Shaping a nanobody interface against a helix-turn-helix protein

The target was a helix-turn-helix type 11 domain-containing protein from Bacillota: MQKELLAKHLRRYHHGAENAVISRELEHTFRVSGKELRDQVNALRRAGVPIASDQNGYFYAKTEAEVRLTIQHMRNRISGISAAITGLRHSLAAFDNTQIRLPLEGGDDS

The starting binder was a nanobody of 114 residues: QVQLQESGGGLVQAGGSLRLSCAASGSISSNDFMGWYRQAPGKQREFVAISIGILRLYAGSVKGRFTISRDNAKNTVYLQMNSLEPEDTAVYYCNVFTNEADYWGQGTQVTVSA

The site comprised a helical stretch of the target bearing Glu4, Ala7, Lys8, Arg11 and Arg12, and a largely nonpolar patch formed by Leu44, Ala47, Gly48, Val49 and Tyr60. The nanobody met it with all three binding loops (CDR1, CDR2 and CDR3) and part of its framework. Residues are numbered sequentially along each chain, not by an antibody convention. All structures and binding effects were predicted by computation, and none was measured. In each round, swaps were made in the best design so far, called the reference, and judged against it.

Round 1 combined I52L and T98V. Binder Ile52 in CDR2 had grazed target Val49 and Tyr60, while Thr98 in CDR3 had made a backbone hydrogen bond to target Arg12. With these swaps, the nanobody was predicted to bind far worse. No reliable pose emerged, and the old contacts did not explain why such conservative changes cost so much.

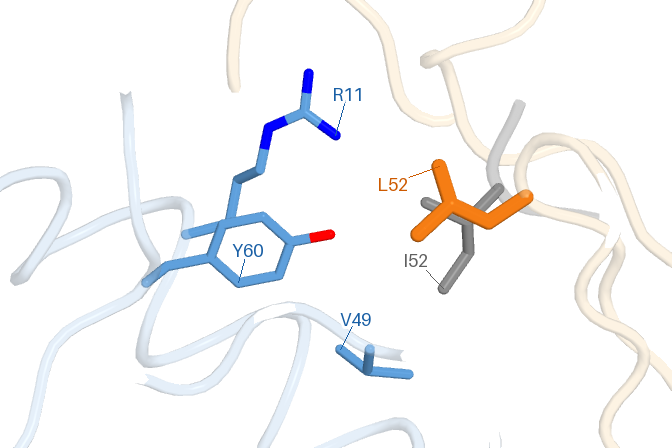
The I52L swap is shown near target Arg11, Val49 and Tyr60, with the old side chain gray, the new one orange and target residues blue. Each close-up shows one of several predicted models, with close polar atoms joined by dashes; some don't hold up in repeat predictions, and the text doesn't count them.

Round 2 made the single swap D102I in CDR3, where the aspartate had lightly touched target Lys8 and Arg12. The computed outcome was a steep decline, and the binder could not be placed with confidence. A negative charge near two basic side chains may have mattered more than the light contact suggested.

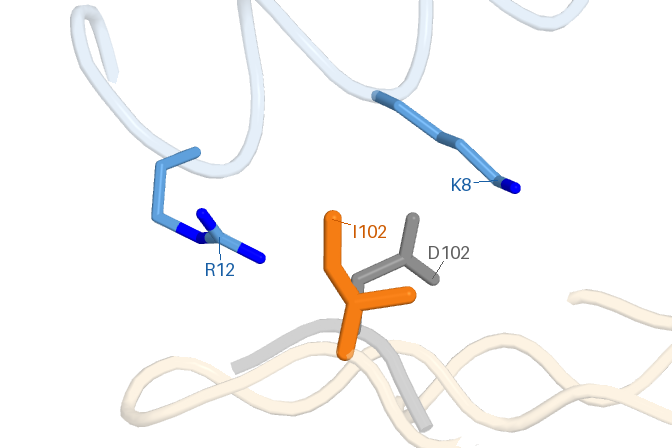
D102I is laid onto the earlier design's pose beside target Lys8 and Arg12.

Round 3 paired L57W with F97E. Binder Leu57 in CDR2 had brushed target Leu44 and Ala47, and Phe97 in CDR3 had rested against target Lys8 and Arg12. Relative to the reference, the prediction was a large loss, with no dependable pose. Glutamate might have seemed a natural partner for two basic residues, but its effect could not be separated from that of the bulky tryptophan.

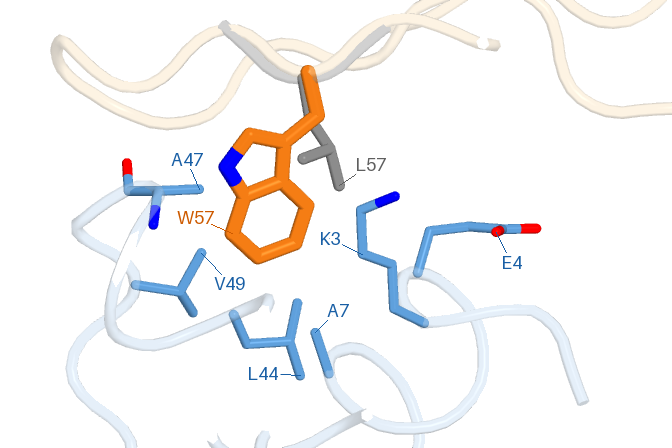
L57W is overlaid on the earlier pose near target Glu4, Leu44, Ala47 and Val49.

Round 4 tested F33L in CDR1. The phenylalanine had nestled among target Ala7, Lys8, Arg11 and Tyr60. The verdict was sharply reduced predicted binding, and the arrangement of the complex became uncertain. Leucine preserved nonpolar character, so the size and flat shape of the ring probably mattered.

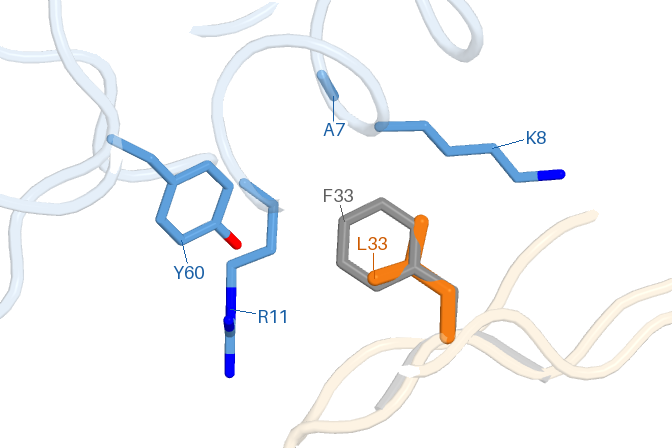
F33L is placed on the earlier pose among target Ala7, Lys8, Arg11 and Tyr60.

Round 5 tried F33D, exchanging the same ring for an acid beside target Lys8 and Arg11. The modelled interaction suffered badly, and no trustworthy pose was found. Any charge attraction apparently could not replace the ring's packing against target Tyr60 and the carbon-rich stems of the basic side chains.

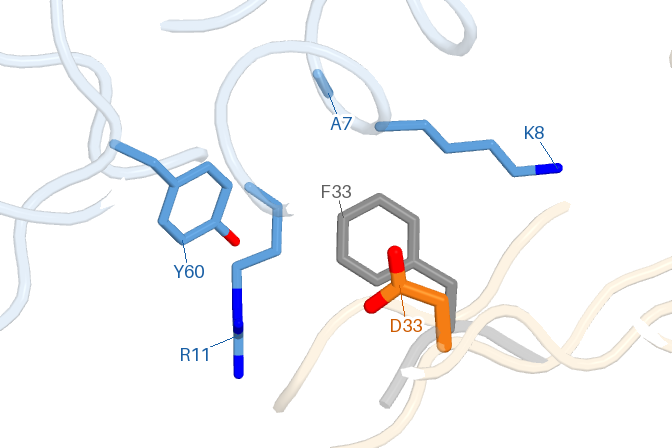
F33D is superimposed on the earlier pose with target Ala7, Lys8, Arg11 and Tyr60.

Round 6 joined L55S and L57W in CDR2. Binder Leu55 had lain against target Gly48 and Val49, with Leu57 just reaching target Leu44 and Ala47. The pair was predicted to be unfavorable for binding. The serine formed a hydrogen bond to the backbone of target Ala47, and the tryptophan covered target Glu4, Leu44, Ala47 and Val49. These contacts did not explain the decline, although lost leucine packing or an awkward tryptophan fit could have contributed.

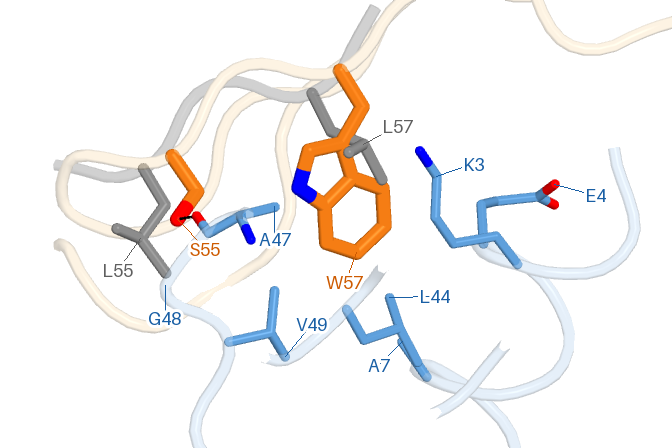
L57W and L55S are shown with target Glu4, Leu44, Ala47, Gly48 and Val49.

Round 7 introduced F33I and Y58E. Binder Phe33 had contacted target Ala7, Lys8, Arg11 and Tyr60, whereas Tyr58 in CDR2 had only skimmed target Lys3. Once both were changed, the nanobody was expected to bind far worse, and its position was unresolved. Removing the ring could have been enough, given rounds 4 and 5, so little could be learned about Y58E.

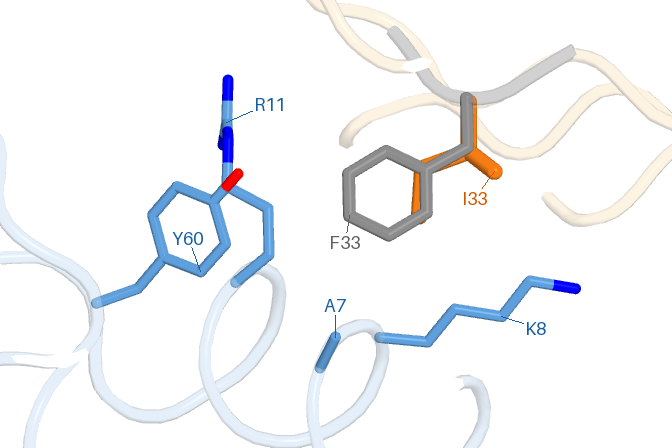
F33I is laid onto the earlier pose among target Ala7, Lys8, Arg11 and Tyr60.

Round 8 made E100S and A101G in CDR3. Binder Glu100 had grazed target Arg12, and Ala101 had hydrogen-bonded to it through the backbone. The computed result was essentially no change, and the reference was kept. Both contacts survived, which suggested that neither depended much on the original side chains.

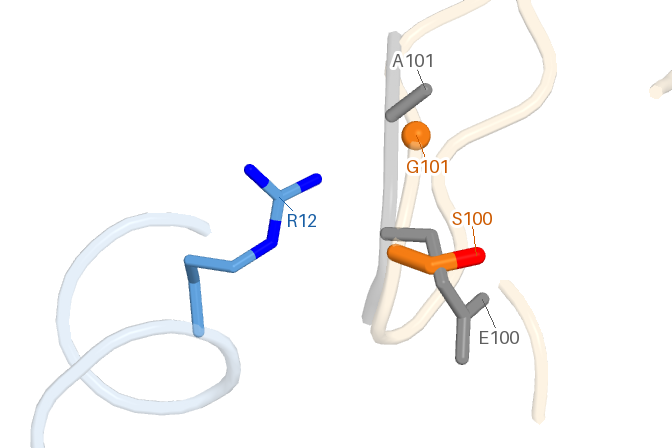
A101G and E100S appear beside target Arg12.

Round 9 combined F33Y and L55Q. The binder's phenylalanine had sat against target Ala7, Lys8, Arg11 and Tyr60, and its leucine against target Gly48 and Val49. Compared with the reference, this was a heavy predicted loss, without a credible pose. The added hydroxyl may have been hard to accommodate, but the glutamine could also have been responsible.

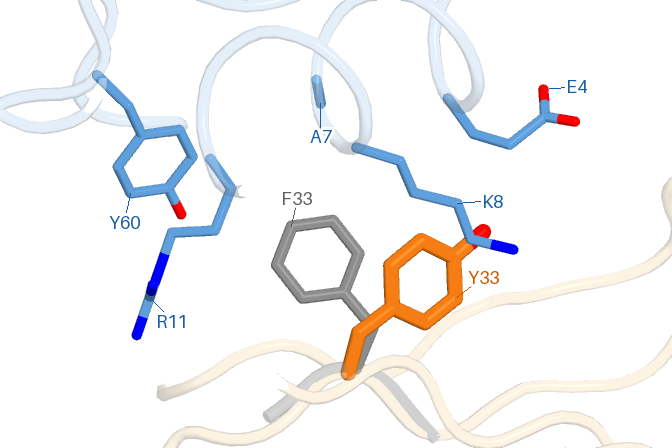
F33Y is overlaid on the earlier pose with target Glu4, Ala7, Lys8, Arg11 and Tyr60.

Round 10 tested L55T alone, replacing the leucine that had touched target Gly48 and Val49. The computed verdict was improved binding, and this variant became the reference. The threonine packed against target Ala47 and Gly48 and hydrogen-bonded to the backbone of Gly48. Its hydroxyl and methyl groups plausibly suited a spot where exposed backbone lay beside nonpolar surface. Serine had offered the hydroxyl without the methyl, though L57W clouded that comparison.

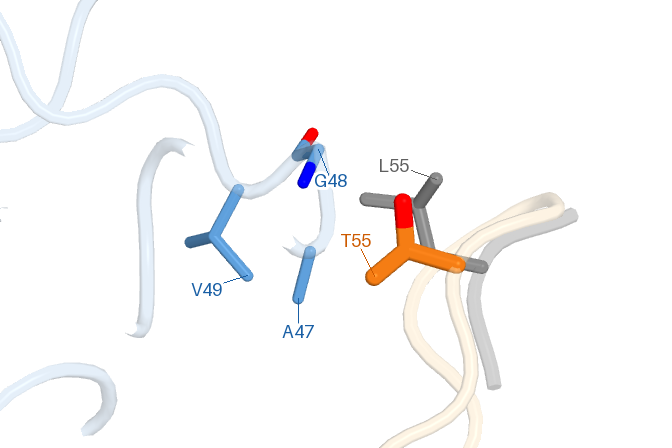
L55T is shown against target Ala47, Gly48 and Val49.

Round 11 added D102L to the new reference, again replacing the aspartate at the fringe of target Lys8 and Arg12. The predicted interaction suffered greatly, leaving no reliable pose. Two nonpolar replacements had now behaved alike, strengthening the inference that this position needed its charge or polarity.

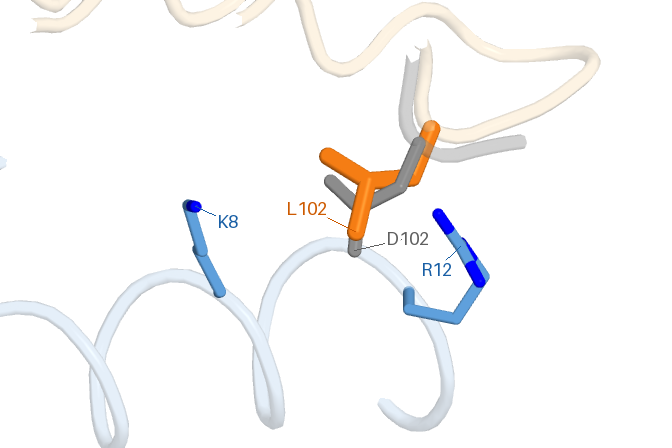
D102L is placed on the earlier pose next to target Lys8 and Arg12.

Round 12 tried N99V in CDR3. The asparagine had hydrogen-bonded to target Arg11 and, through its backbone, to target Arg12. The swap was roughly neutral for modelled binding and was not retained. Valine kept the backbone bond and leaned on target Arg11, while binder Phe97 lost its contact with that arginine. The gains and losses seemed to cancel.

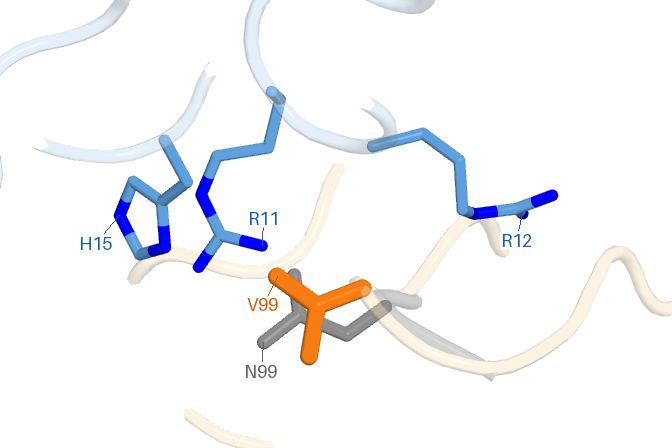
N99V appears with target Arg11, Arg12 and His15.

Round 13 paired L57Y with T98W. In the reference, binder Leu57 now lay against target Glu4 and Val49, and Thr98 still made its backbone bond to target Arg12. With both aromatic residues installed, the nanobody was predicted to bind far worse. It could not be positioned confidently, and crowding at either site was a possible cause.

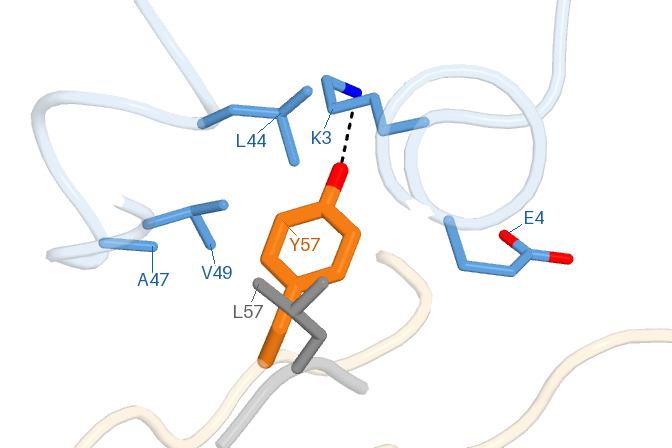
L57Y is shown near target Lys3, Glu4, Leu44, Ala47 and Val49.

Round 14 made L57T and T98R, again replacing the leucine beside target Glu4 and Val49 and the threonine bonded to target Arg12. The outcome was a large decline in computed binding. The binder shifted, bringing Thr57 against target Gln2 and into hydrogen bonds with target Lys3 and Glu4, while Arg98 found no lasting partner. Binder Phe47 gained contact with target Gln2, as did binder Ile50 and Ile52 with target Glu4. However, binder Phe33 left target Tyr60, and framework Tyr37 lost its hydrogen bonds to target Glu4 and Lys8. The new contacts apparently could not repay that disruption.

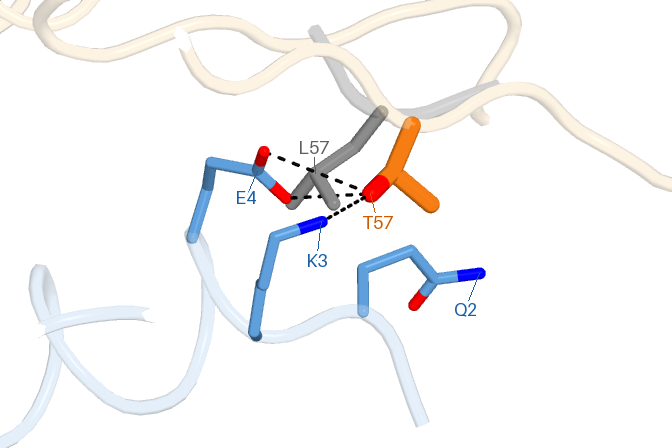
L57T is shown with target Gln2, Lys3 and Glu4, with the old binder laid onto the new pose.

Round 15 combined F33V and F97L. Both binder rings had touched target Lys8 and Arg11, with Phe33 also meeting target Ala7 and Tyr60, and Phe97 meeting target Arg12. Against the reference, the prediction was a severe loss, with no convincing pose. This matched the earlier replacements of Phe33 and did not establish whether position 97 needed a ring.

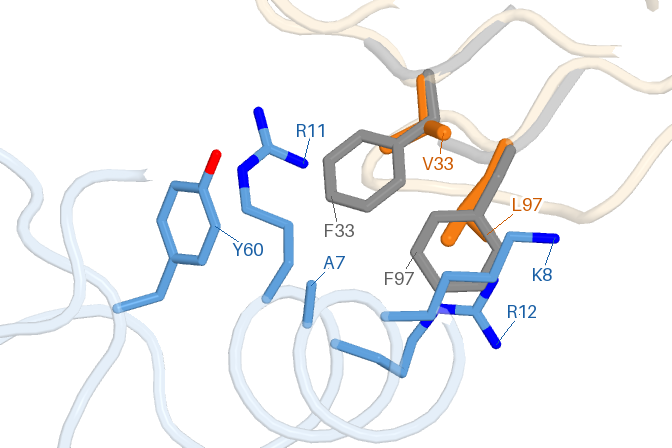
F33V and F97L are overlaid on the earlier pose with target Ala7, Lys8, Arg11, Arg12 and Tyr60.

Round 16 introduced T55I and N99W. Binder Thr55 had touched target Ala47 and bonded to the backbone of target Gly48, while Asn99 had bonded to target Arg11 and Arg12. Predicted binding was judged about the same, so the reference stood. Isoleucine gave up the hydrogen bond and packed against target Gly48 and Val49. Tryptophan lay against target Arg11 and His15 and kept the backbone bond to Arg12, while binder Phe97 lost touch with target Arg11. A gain at one position might have masked a loss at the other.

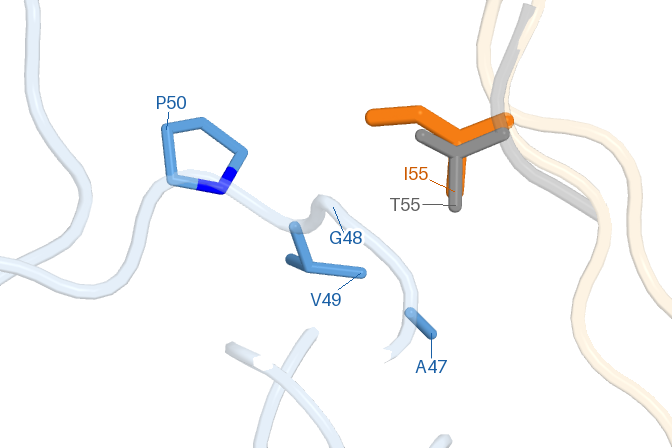
T55I appears beside target Ala47, Gly48, Val49 and Pro50.

Round 17 joined G53V and F97S. Binder Gly53 in CDR2 had made no consistent contact, whereas Phe97 had spanned target Lys8, Arg11 and Arg12. The modelled interaction benefited, and both swaps entered the reference. The valine just reached target Tyr60. The serine still touched target Lys8, and it hydrogen-bonded to target Arg12 and, through its backbone, to Arg11. Binder Asp102 gained a salt bridge with target Arg12, and binder Ile52 and Thr55 settled against target Val49, although Leu57 lost contact with target Glu4. The smaller serine may have made room for polar pairing around the arginine, but neither swap was tested alone.

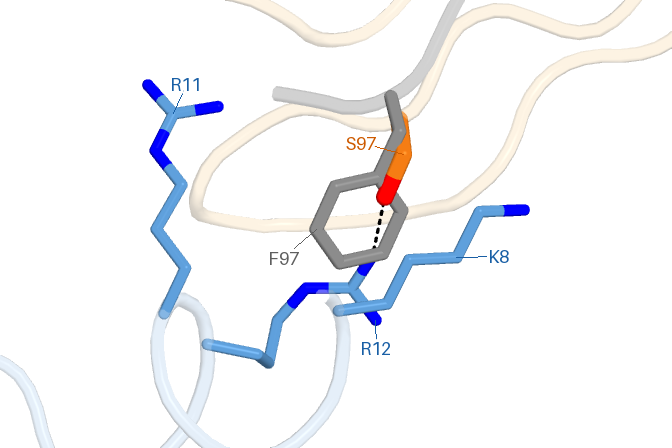
F97S is shown with target Lys8, Arg11 and Arg12.

Round 18 paired N31E with N99V. Binder Asn31 in CDR1 had made a backbone hydrogen bond to target Arg11, and Asn99 had bonded to target Arg11 and Arg12. The pair was favorable for predicted binding and was carried forward. The glutamate only brushed target Arg11, the valine packed against it, and binder Ser97 lost its backbone bond to it. These contacts did not readily explain the gain. Since N99V had been neutral earlier, the benefit might have come from added negative charge near the basic helix, or from the valine's altered surroundings.

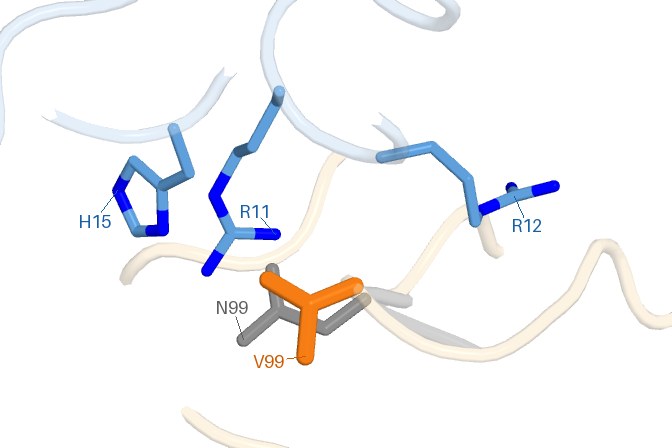
N99V is drawn beside target Arg11, Arg12 and His15.

The best design overall carried N31E, G53V, L55T, F97S and N99V. It had a confidently modelled interface and was predicted to bind far better than the starting nanobody.

Its sequence was: QVQLQESGGGLVQAGGSLRLSCAASGSISSEDFMGWYRQAPGKQREFVAISIVITRLYAGSVKGRFTISRDNAKNTVYLQMNSLEPEDTAVYYCNVSTVEADYWGQGTQVTVSA

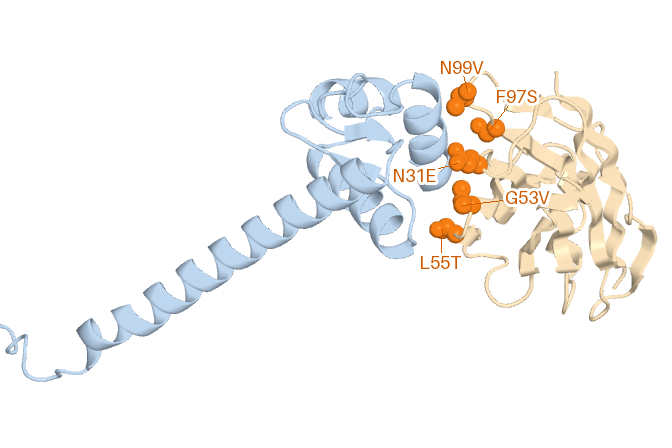
The whole final complex is shown with the target pale blue, the binder pale orange and side chains that differ from the start as orange spheres.

Taken together, the predictions favored a phenylalanine at binder position 33, seated among target Ala7, Lys8, Arg11 and Tyr60, with acidic and hydrogen-bonding partners for the surrounding charges. In the final model, binder Asp32 formed a salt bridge with target Arg11, and binder Asp102 did so with target Lys8 and Arg12. Binder Tyr37 and Asn95 hydrogen-bonded to target Lys8, while target Glu4 was held by binder Tyr37, Phe47 and Ile50. Target Arg12 also bonded to binder Ser97 and to the backbone of Thr98 and Ala101.

At the nonpolar patch, the predictions favored threonine at binder position 55, able both to pack and to bond to target backbone, with binder Ile52 against target Val49. A small polar residue at 97 was favored together with valine at 53, as was glutamate at 31 together with valine at 99, and positions 99 to 101 appeared tolerant. The clearest things to avoid were replacing binder Phe33 and making Asp102 nonpolar. Changes to binder Leu57 or Thr98 also called for caution, since every variant containing one was predicted to bind worse, although each carried a second swap.